# Reading a minibinder's interface with an SH3 domain-containing protein

Let us begin with a tryptophan. It sits on a strand of our target, an SH3 domain-containing protein from Hyphomicrobiales, in a site that mixes hydrophobic side chains, acidic groups and arginines.

Here is the target: MAILLGSLFGSASGSEHVERSGLPIPRFASVKSTPANVRAGPGIGYPLRWTFVRRHLPVEILAEYENWRRIRDADGEEGWMLGALLSGRRTALVAPWSAAKPVRLRSRSKPNSAVNAVVEPRVLVMVDTCVGVWCYVRAETSAGYVRQTRLWGVYPDEKF

And here is the starting minibinder, 64 residues long: MSLEEEQRRLEREYTAAVRAYNRDPTPANYRRVKELRERLNEVAEERGGEKQPPLKFDIPPDDQ

Co-folded model of the target and the binder:
Amino acid sequence: MAILLGSLFGSASGSEHVERSGLPIPRFASVKSTPANVRAGPGIGYPLRWTFVRRHLPVEILAEYENWRRIRDADGEEGWMLGALLSGRRTALVAPWSAAKPVRLRSRSKPNSAVNAVVEPRVLVMVDTCVGVWCYVRAETSAGYVRQTRLWGVYPDEKF
Amino acid sequence: MSLEEEQRRLEREYTAAVRAYNRDPTPANYRRVKELRERLNEVAEERGGEKQPPLKFDIPPDDQ
Repeated sequence: MAILLGSLFGSASGSEHVERSGLPIPRFASVKSTPANVRAGPGIGYPLRWTFVRRHLPVEILAEYENWRRIRDADGEEGWMLGALLSGRRTALVAPWSAAKPVRLRSRSKPNSAVNAVVEPRVLVMVDTCVGVWCYVRAETSAGYVRQTRLWGVYPDEKF
Repeated sequence: MSLEEEQRRLEREYTAAVRAYNRDPTPANYRRVKELRERLNEVAEERGGEKQPPLKFDIPPDDQ
């Protein structure tokens, strides 16, 4: 009988499949798998609104229903997508606002420290850590500290 | 080939193009994803199907 109950955890996957994550709402997350459909409601019967085609795009999770998440993108558009298509990995878009200027990534988490790189608006970055008003971010060929207010994908004074 | 067969072929090519774009986000790979989505919309319309929704990318092309 010992062999059979080793599979109990596998066969009980539904009992541990909590529909709600237990994580804070709202929170930022990122697109894990593409293409990823976004729908008008929490179910496959709802009309498609758009499709994400770039991995790691940040989204803000606003609500949960079963395996579905209501999300908002950097342009303020909302819809529902499967939670399985999202990751807790933190990313951001650099200053995705209209008329934004390029942003400096700095060598230290202080004003006037040396500039490592200059990054164009809407560049996708991985966010390694945030403390105070600074985040350390990585783009494809550069990395550095940037003010949180220049990112879409982090909350004011968020720490991680 | 039938419209159904063409649509399935285009869907496979579209999925592959999205993967290629994510590995190497060049202007050419970006354009290929858009072109295949447009062709899928044309075939779906000819079959009486729904239009495909818009696509979301991280960086729009700079053509100014």

Nothing here rests on a binding experiment; every structure and outcome is computed.

Our tryptophan is Trp50. A loop near the binder's C-terminus runs alongside it, making backbone hydrogen bonds with target Thr51 and Val53, while the binder's first helix lies against target Thr34, Val53 and Arg54. We compare each design with the best so far, which we call the incumbent.

## 1. P54T

Our first replacement, P54T, is predicted to impair binding, so we keep the starting design. Binder Pro54 lies in the loop and shares a backbone hydrogen bond with target Thr51. With threonine, the binder cannot be placed reliably. Threonine has the same backbone carbonyl, so the missing ingredient may be proline's rigidity.

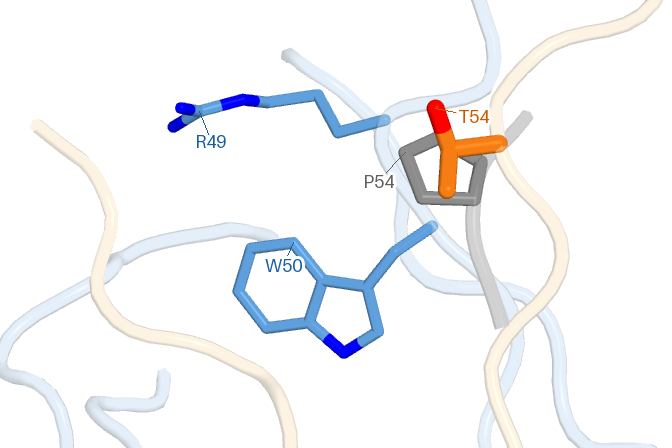
P54T laid onto the earlier pose, with the old side chain gray, the new one orange, and target Arg49 and Trp50 blue. Dashes in these pictures mark polar contacts in a single prediction; only those that persist from model to model count as bonds in the text.

## 2. Y14W

With Y14W, computed binding goes up, and we have a new incumbent. Tyr14, on the binder's first helix, only grazes target Pro35, Thr51 and Val53, whereas tryptophan settles against Pro35 and Val53. Its larger ring system probably reaches nonpolar surface that tyrosine leaves uncovered.

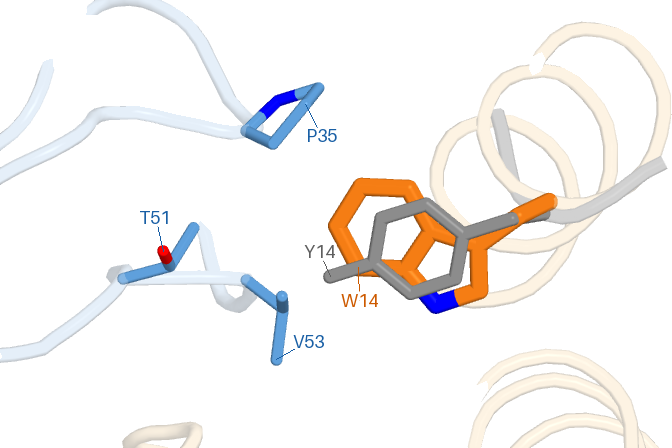
Y14W beside target Pro35, Thr51 and Val53.

## 3. K56A and F57E

Together, K56A and F57E bring a large predicted loss and are dropped. In the binder's loop, Lys56 rests on target Trp50 and Phe52 and forms salt bridges with Asp73 and Asp75, while binder Phe57 covers target Val53. The new design has no dependable pose. Removing a positive charge and adding a negative one near acidic residues could be costly, but we cannot divide the blame.

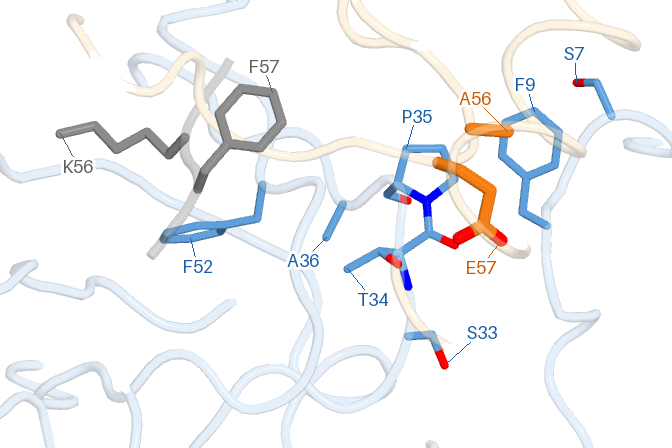
K56A and F57E laid onto the earlier pose, with target residues including Thr34, Pro35 and Phe52.

## 4. I59P

Predicted affinity falls with I59P, so isoleucine stays. This loop position trades contact with target Arg122 and Val123 for Val123 and Leu124. Next door, binder Asp58 gains a salt bridge to target Arg122 but loses its bridge to Arg54 and its contact with Leu124. Proline's restricted backbone may be steering its neighbour into a poorer arrangement.

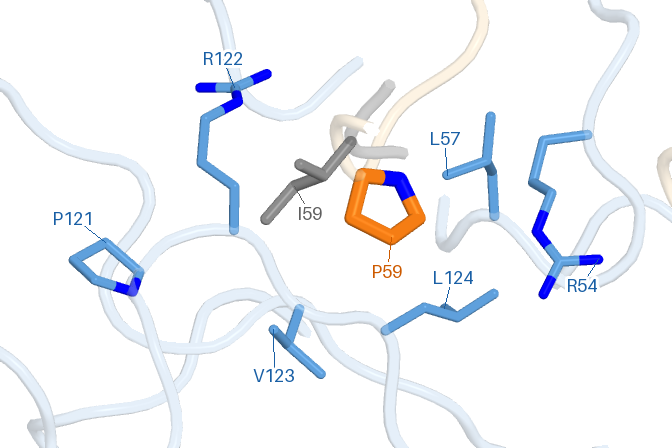
I59P among target Arg54, Arg122, Val123 and Leu124.

## 5. K56F and I59T

Combining K56F with I59T sends computed binding sharply down, and the incumbent stands. Phenylalanine cannot reproduce the salt bridges of binder Lys56, and threonine offers target Arg122 and Val123 less hydrophobic surface than isoleucine does. Either could matter, and the modelled complex is too uncertain to tell us more.

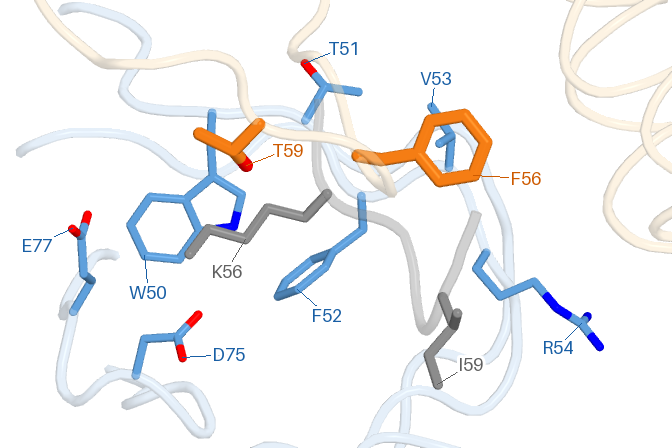
K56F and I59T laid onto the earlier pose, near target Trp50, Phe52, Asp75 and Glu77.

## 6. K56M

K56M alone is predicted to impair binding severely, and we keep lysine. No trustworthy pose emerges, but the chemistry is instructive. Methionine is long and flexible enough, in principle, to lie on target Trp50 and Phe52, yet it has no charge to offer Asp73 and Asp75. We can infer that lysine's charged tip matters.

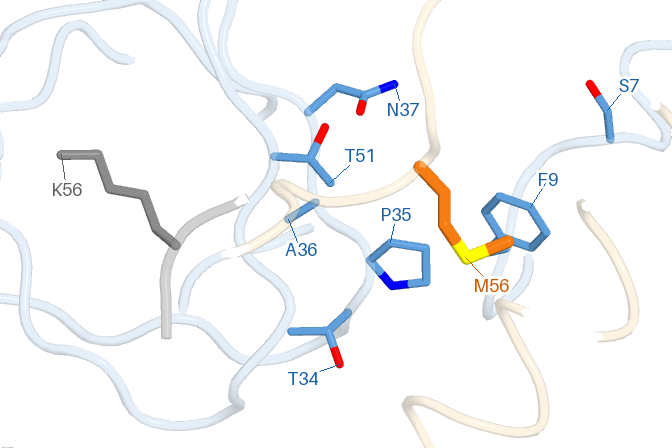
K56M laid onto the earlier pose, with target residues including Thr34, Pro35 and Thr51.

## 7. P53K

P53K gives a predicted loss and is set aside. In the binder's loop, Pro53 nestles against target Leu48 and Trp50. Lysine keeps Leu48 but exchanges Trp50 for Arg49. Proline rings pair well with aromatic faces, so giving that up to sit beside another positive charge looks like a poor trade.

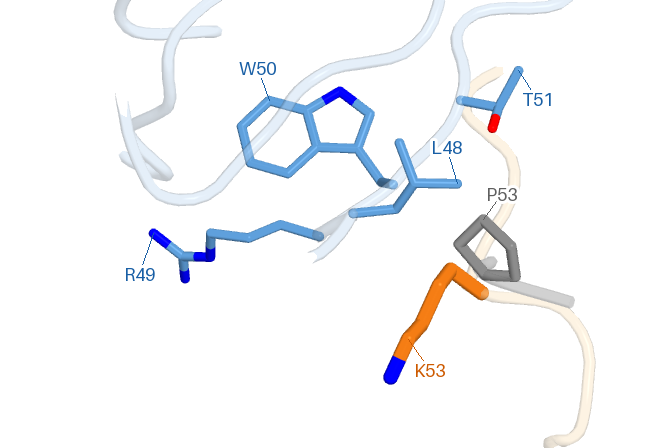
P53K beside target Leu48, Arg49, Trp50 and Thr51.

## 8. S2T

With S2T, computed binding is essentially unchanged, and the incumbent keeps its serine. Neither residue makes lasting contact with the target from the binder's N-terminus, so this conservative replacement presumably has little to act on.

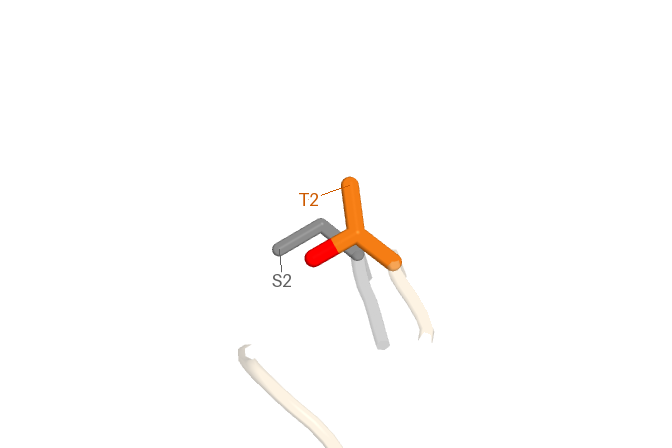
S2T, with no target residue near enough to draw.

## 9. P53N and F57L

Predicted affinity falls steeply when P53N accompanies F57L, and neither is kept. We remove the proline that meets target Leu48 and Trp50, along with the aromatic ring on Val53, and the binder's placement becomes uncertain. Weakening both may loosen the loop, although their separate effects are unknown.

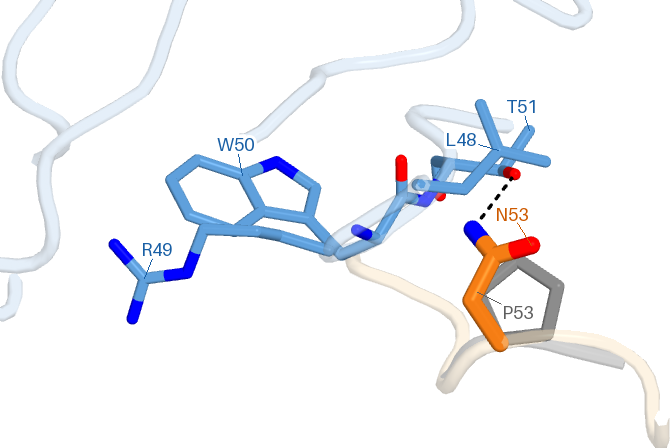
P53N beside target Leu48, Arg49, Trp50 and Thr51.

## 10. P25V and Q64K

The pair P25V and Q64K is predicted to improve binding, and both enter the incumbent. Pro25, in the loop between the binder's helices, leans on target Arg54, which valine only brushes. At the binder's C-terminus, Gln64 skims target Arg122, while lysine finds no regular partner. Both positions lose contact, so the contacts do not explain the gain.

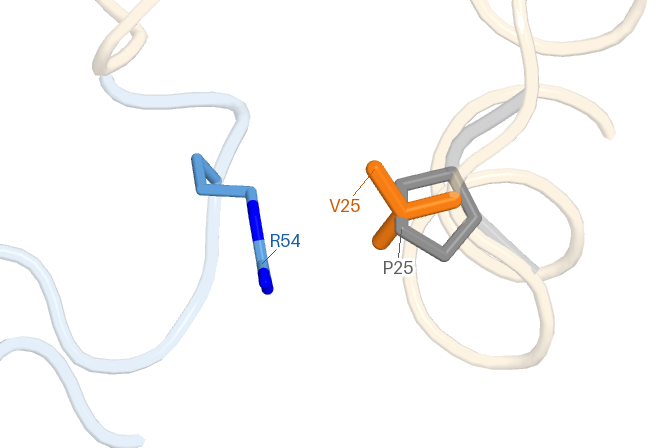
P25V beside target Arg54.

## 11. V25P

V25P puts the proline back, and computed binding goes down. Because binder Lys64 remains, this comparison isolates position 25 and favors valine, which we retain. Notice that proline recovers its contact with target Arg54 and still fares worse. Perhaps valine allows a more suitable turn between the helices.

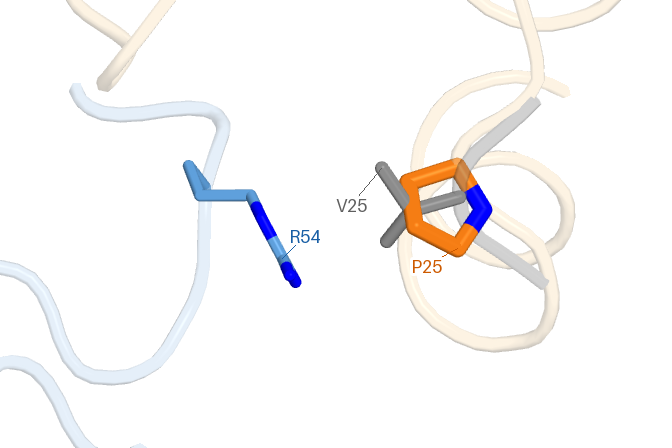
V25P beside target Arg54.

## 12. L55H

L55H produces a predicted loss, so leucine stays in the loop. Both side chains touch target Val53, but with histidine present, binder Trp14 moves its contact from Val53 to target Thr51. The more polar ring may disturb the hydrophobic cluster around that valine.

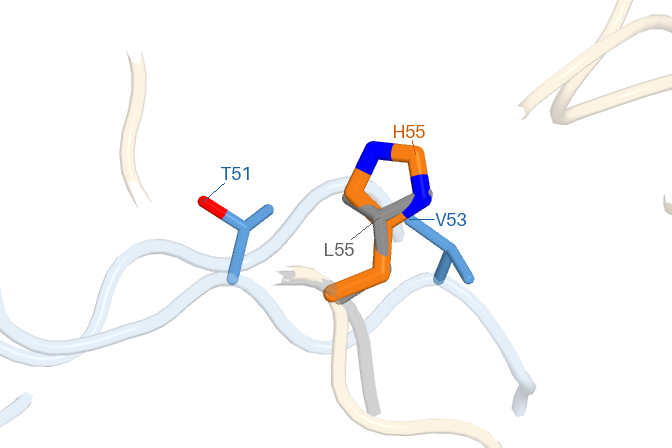
L55H beside target Thr51 and Val53.

## 13. D58E

Predicted affinity falls with D58E, and we keep aspartate. Glutamate preserves this loop position's salt bridge to target Arg54 and its contact with Leu124. It loses the close packing against Arg54, however, and a backbone hydrogen bond to target Arg122. Since the charge is the same, the extra methylene probably spoils the fit.

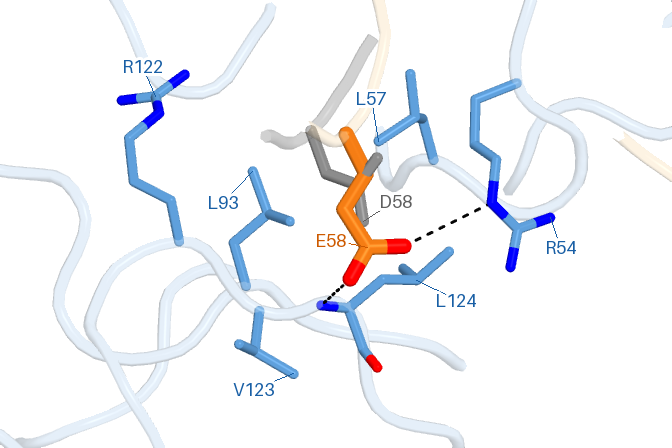
D58E among target Arg54, Leu57, Arg122 and Leu124.

## 14. K56F and D58Y

K56F with D58Y is predicted to impair binding greatly, leaving the incumbent in place. Binder Phe56 keeps the backbone hydrogen bonds and still lies on target Trp50 and Phe52, but the incumbent's salt bridges to Asp73, Asp75 and Glu77 vanish. Binder Tyr58 likewise touches target Arg54 without pairing with its charge.

Much of the packing survives, which points to the lost charges. Still, we have changed two residues, and binder Leu55 and Ile59 also lose contacts, so the cause may be shared.

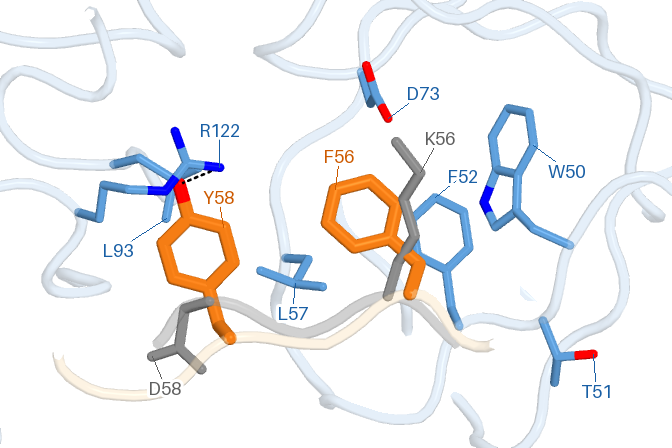
K56F and D58Y among target Trp50, Phe52, Leu57, Asp73 and Arg122.

## 15. N22E

With N22E, computed binding drops sharply, and asparagine stays. From the binder's first helix, Asn22 hydrogen-bonds to target Thr34 and Arg54 and to the backbone of Val53 and Arg55. Glutamate keeps only the Thr34 bond, while adding a salt bridge to Arg55. An amide both donates and accepts hydrogen bonds, whereas a carboxylate only accepts, and the new charge pair apparently cannot make up the difference.

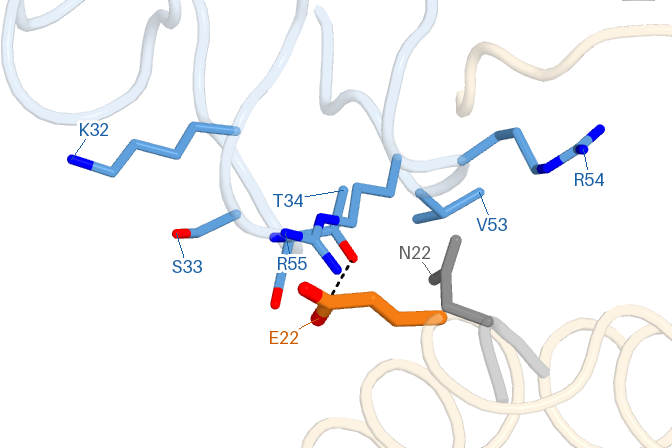
N22E among target Thr34, Val53, Arg54 and Arg55.

## 16. Y30F

Y30F brings a predicted gain and joins the incumbent. Neither ring, on the binder's second helix, has a persistent contact with the target. Elsewhere, binder Thr15 now rests on target Pro35. Removing the hydroxyl may subtly adjust how the helices sit, though that link is only an inference.

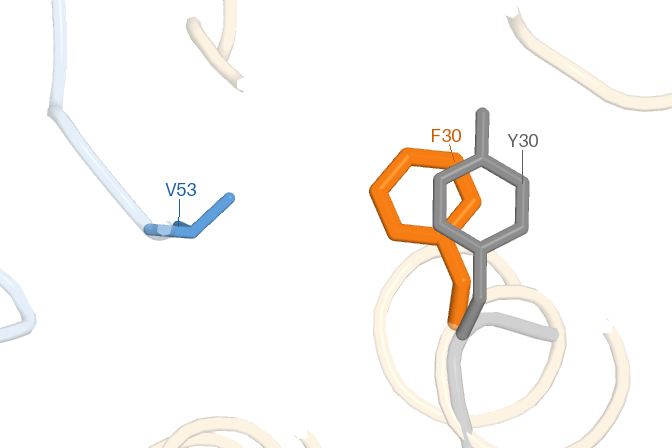
Y30F shown with target Val53.

## 17. K56M

K56M, now applied to the updated incumbent, again causes a large predicted loss and is rejected. The binder has no convincing placement, and methionine cannot form lysine's salt bridges to target Asp73, Asp75 and Glu77. The improvements elsewhere do not seem to relieve the need for this charge.

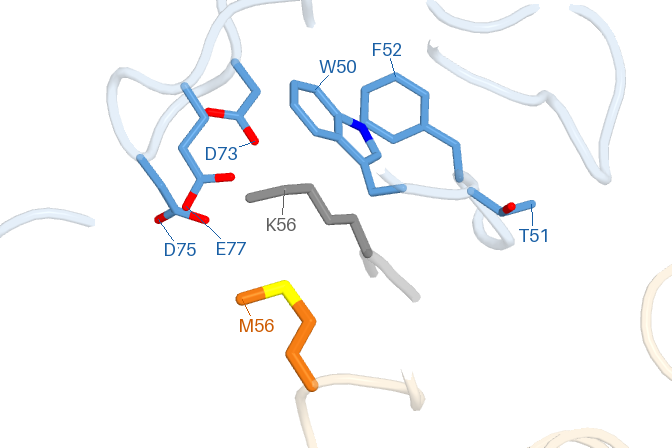
K56M laid onto the earlier pose, near target Trp50, Phe52, Asp73, Asp75 and Glu77.

## 18. L55P and D58K

With L55P and D58K, predicted affinity falls heavily, and the incumbent holds. The binder shifts: its Pro55 only skims target Trp50 and Thr51, whereas leucine sits on Val53. Binder Lys58 abandons target Arg54 for Trp50, Phe52, Asp73 and Glu77, the usual partners of binder Lys56. The binder's Thr15, Pro53 and Pro54 also lose packing. Charge reversal may pull the loop out of register, and proline may contribute by constraining the backbone.

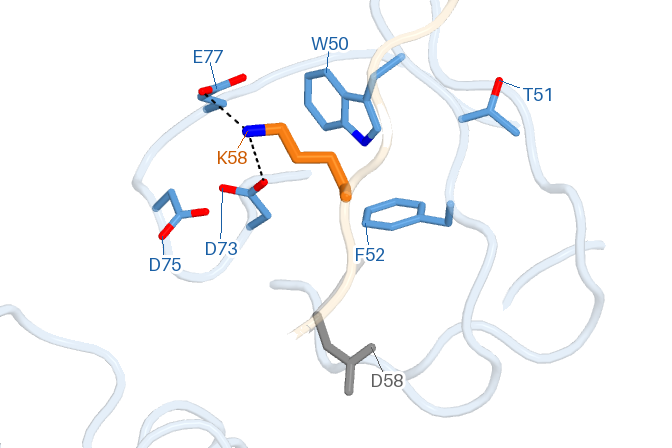
D58K with the old binder laid onto the new pose, near target Trp50, Phe52, Asp73 and Glu77.

## What this target wants from a binder

Our best is design 16, carrying Y14W, P25V, Y30F and Q64K. Its predicted binding is far better than that of the start, and its interface is modelled with confidence.

Here is its sequence: MSLEEEQRRLEREWTAAVRAYNRDVTPANFRRVKELRERLNEVAEERGGEKQPPLKFDIPPDDK

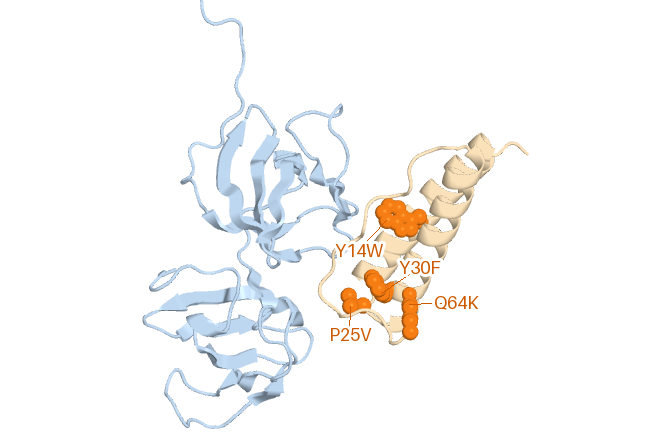
The whole final complex, with the target pale blue, the binder pale orange and side chains that differ from the start as orange spheres.

Above all, the predictions favor a loop that pairs its backbone with target Thr51 and Val53 and presents a lysine at binder position 56, lying across target Trp50 and Phe52 to reach Asp73, Asp75 and Glu77. Around it, they favor binder prolines at 53 and 54, leucine at 55, isoleucine over proline at 59, and a short acidic side chain at 58 for target Arg54. Binder Phe57 covers target Val53, although it is never changed alone.

On the first helix, the predictions favor a large aromatic at 14 for target Pro35 and Val53, and a hydrogen-bonding amide at 22, with binder Thr15, Val18 and Tyr21 supplying further packing. Valine at 25 and phenylalanine at 30 also help, for less obvious reasons.

They argue against neutralizing position 56, lengthening the acid at 58, making 55 more polar, or exchanging the hydrogen bonds at 22 for a salt bridge. Every design that alters the binder's 53–59 stretch lowers computed binding, so the predictions favor preserving that segment and seeking gains around it.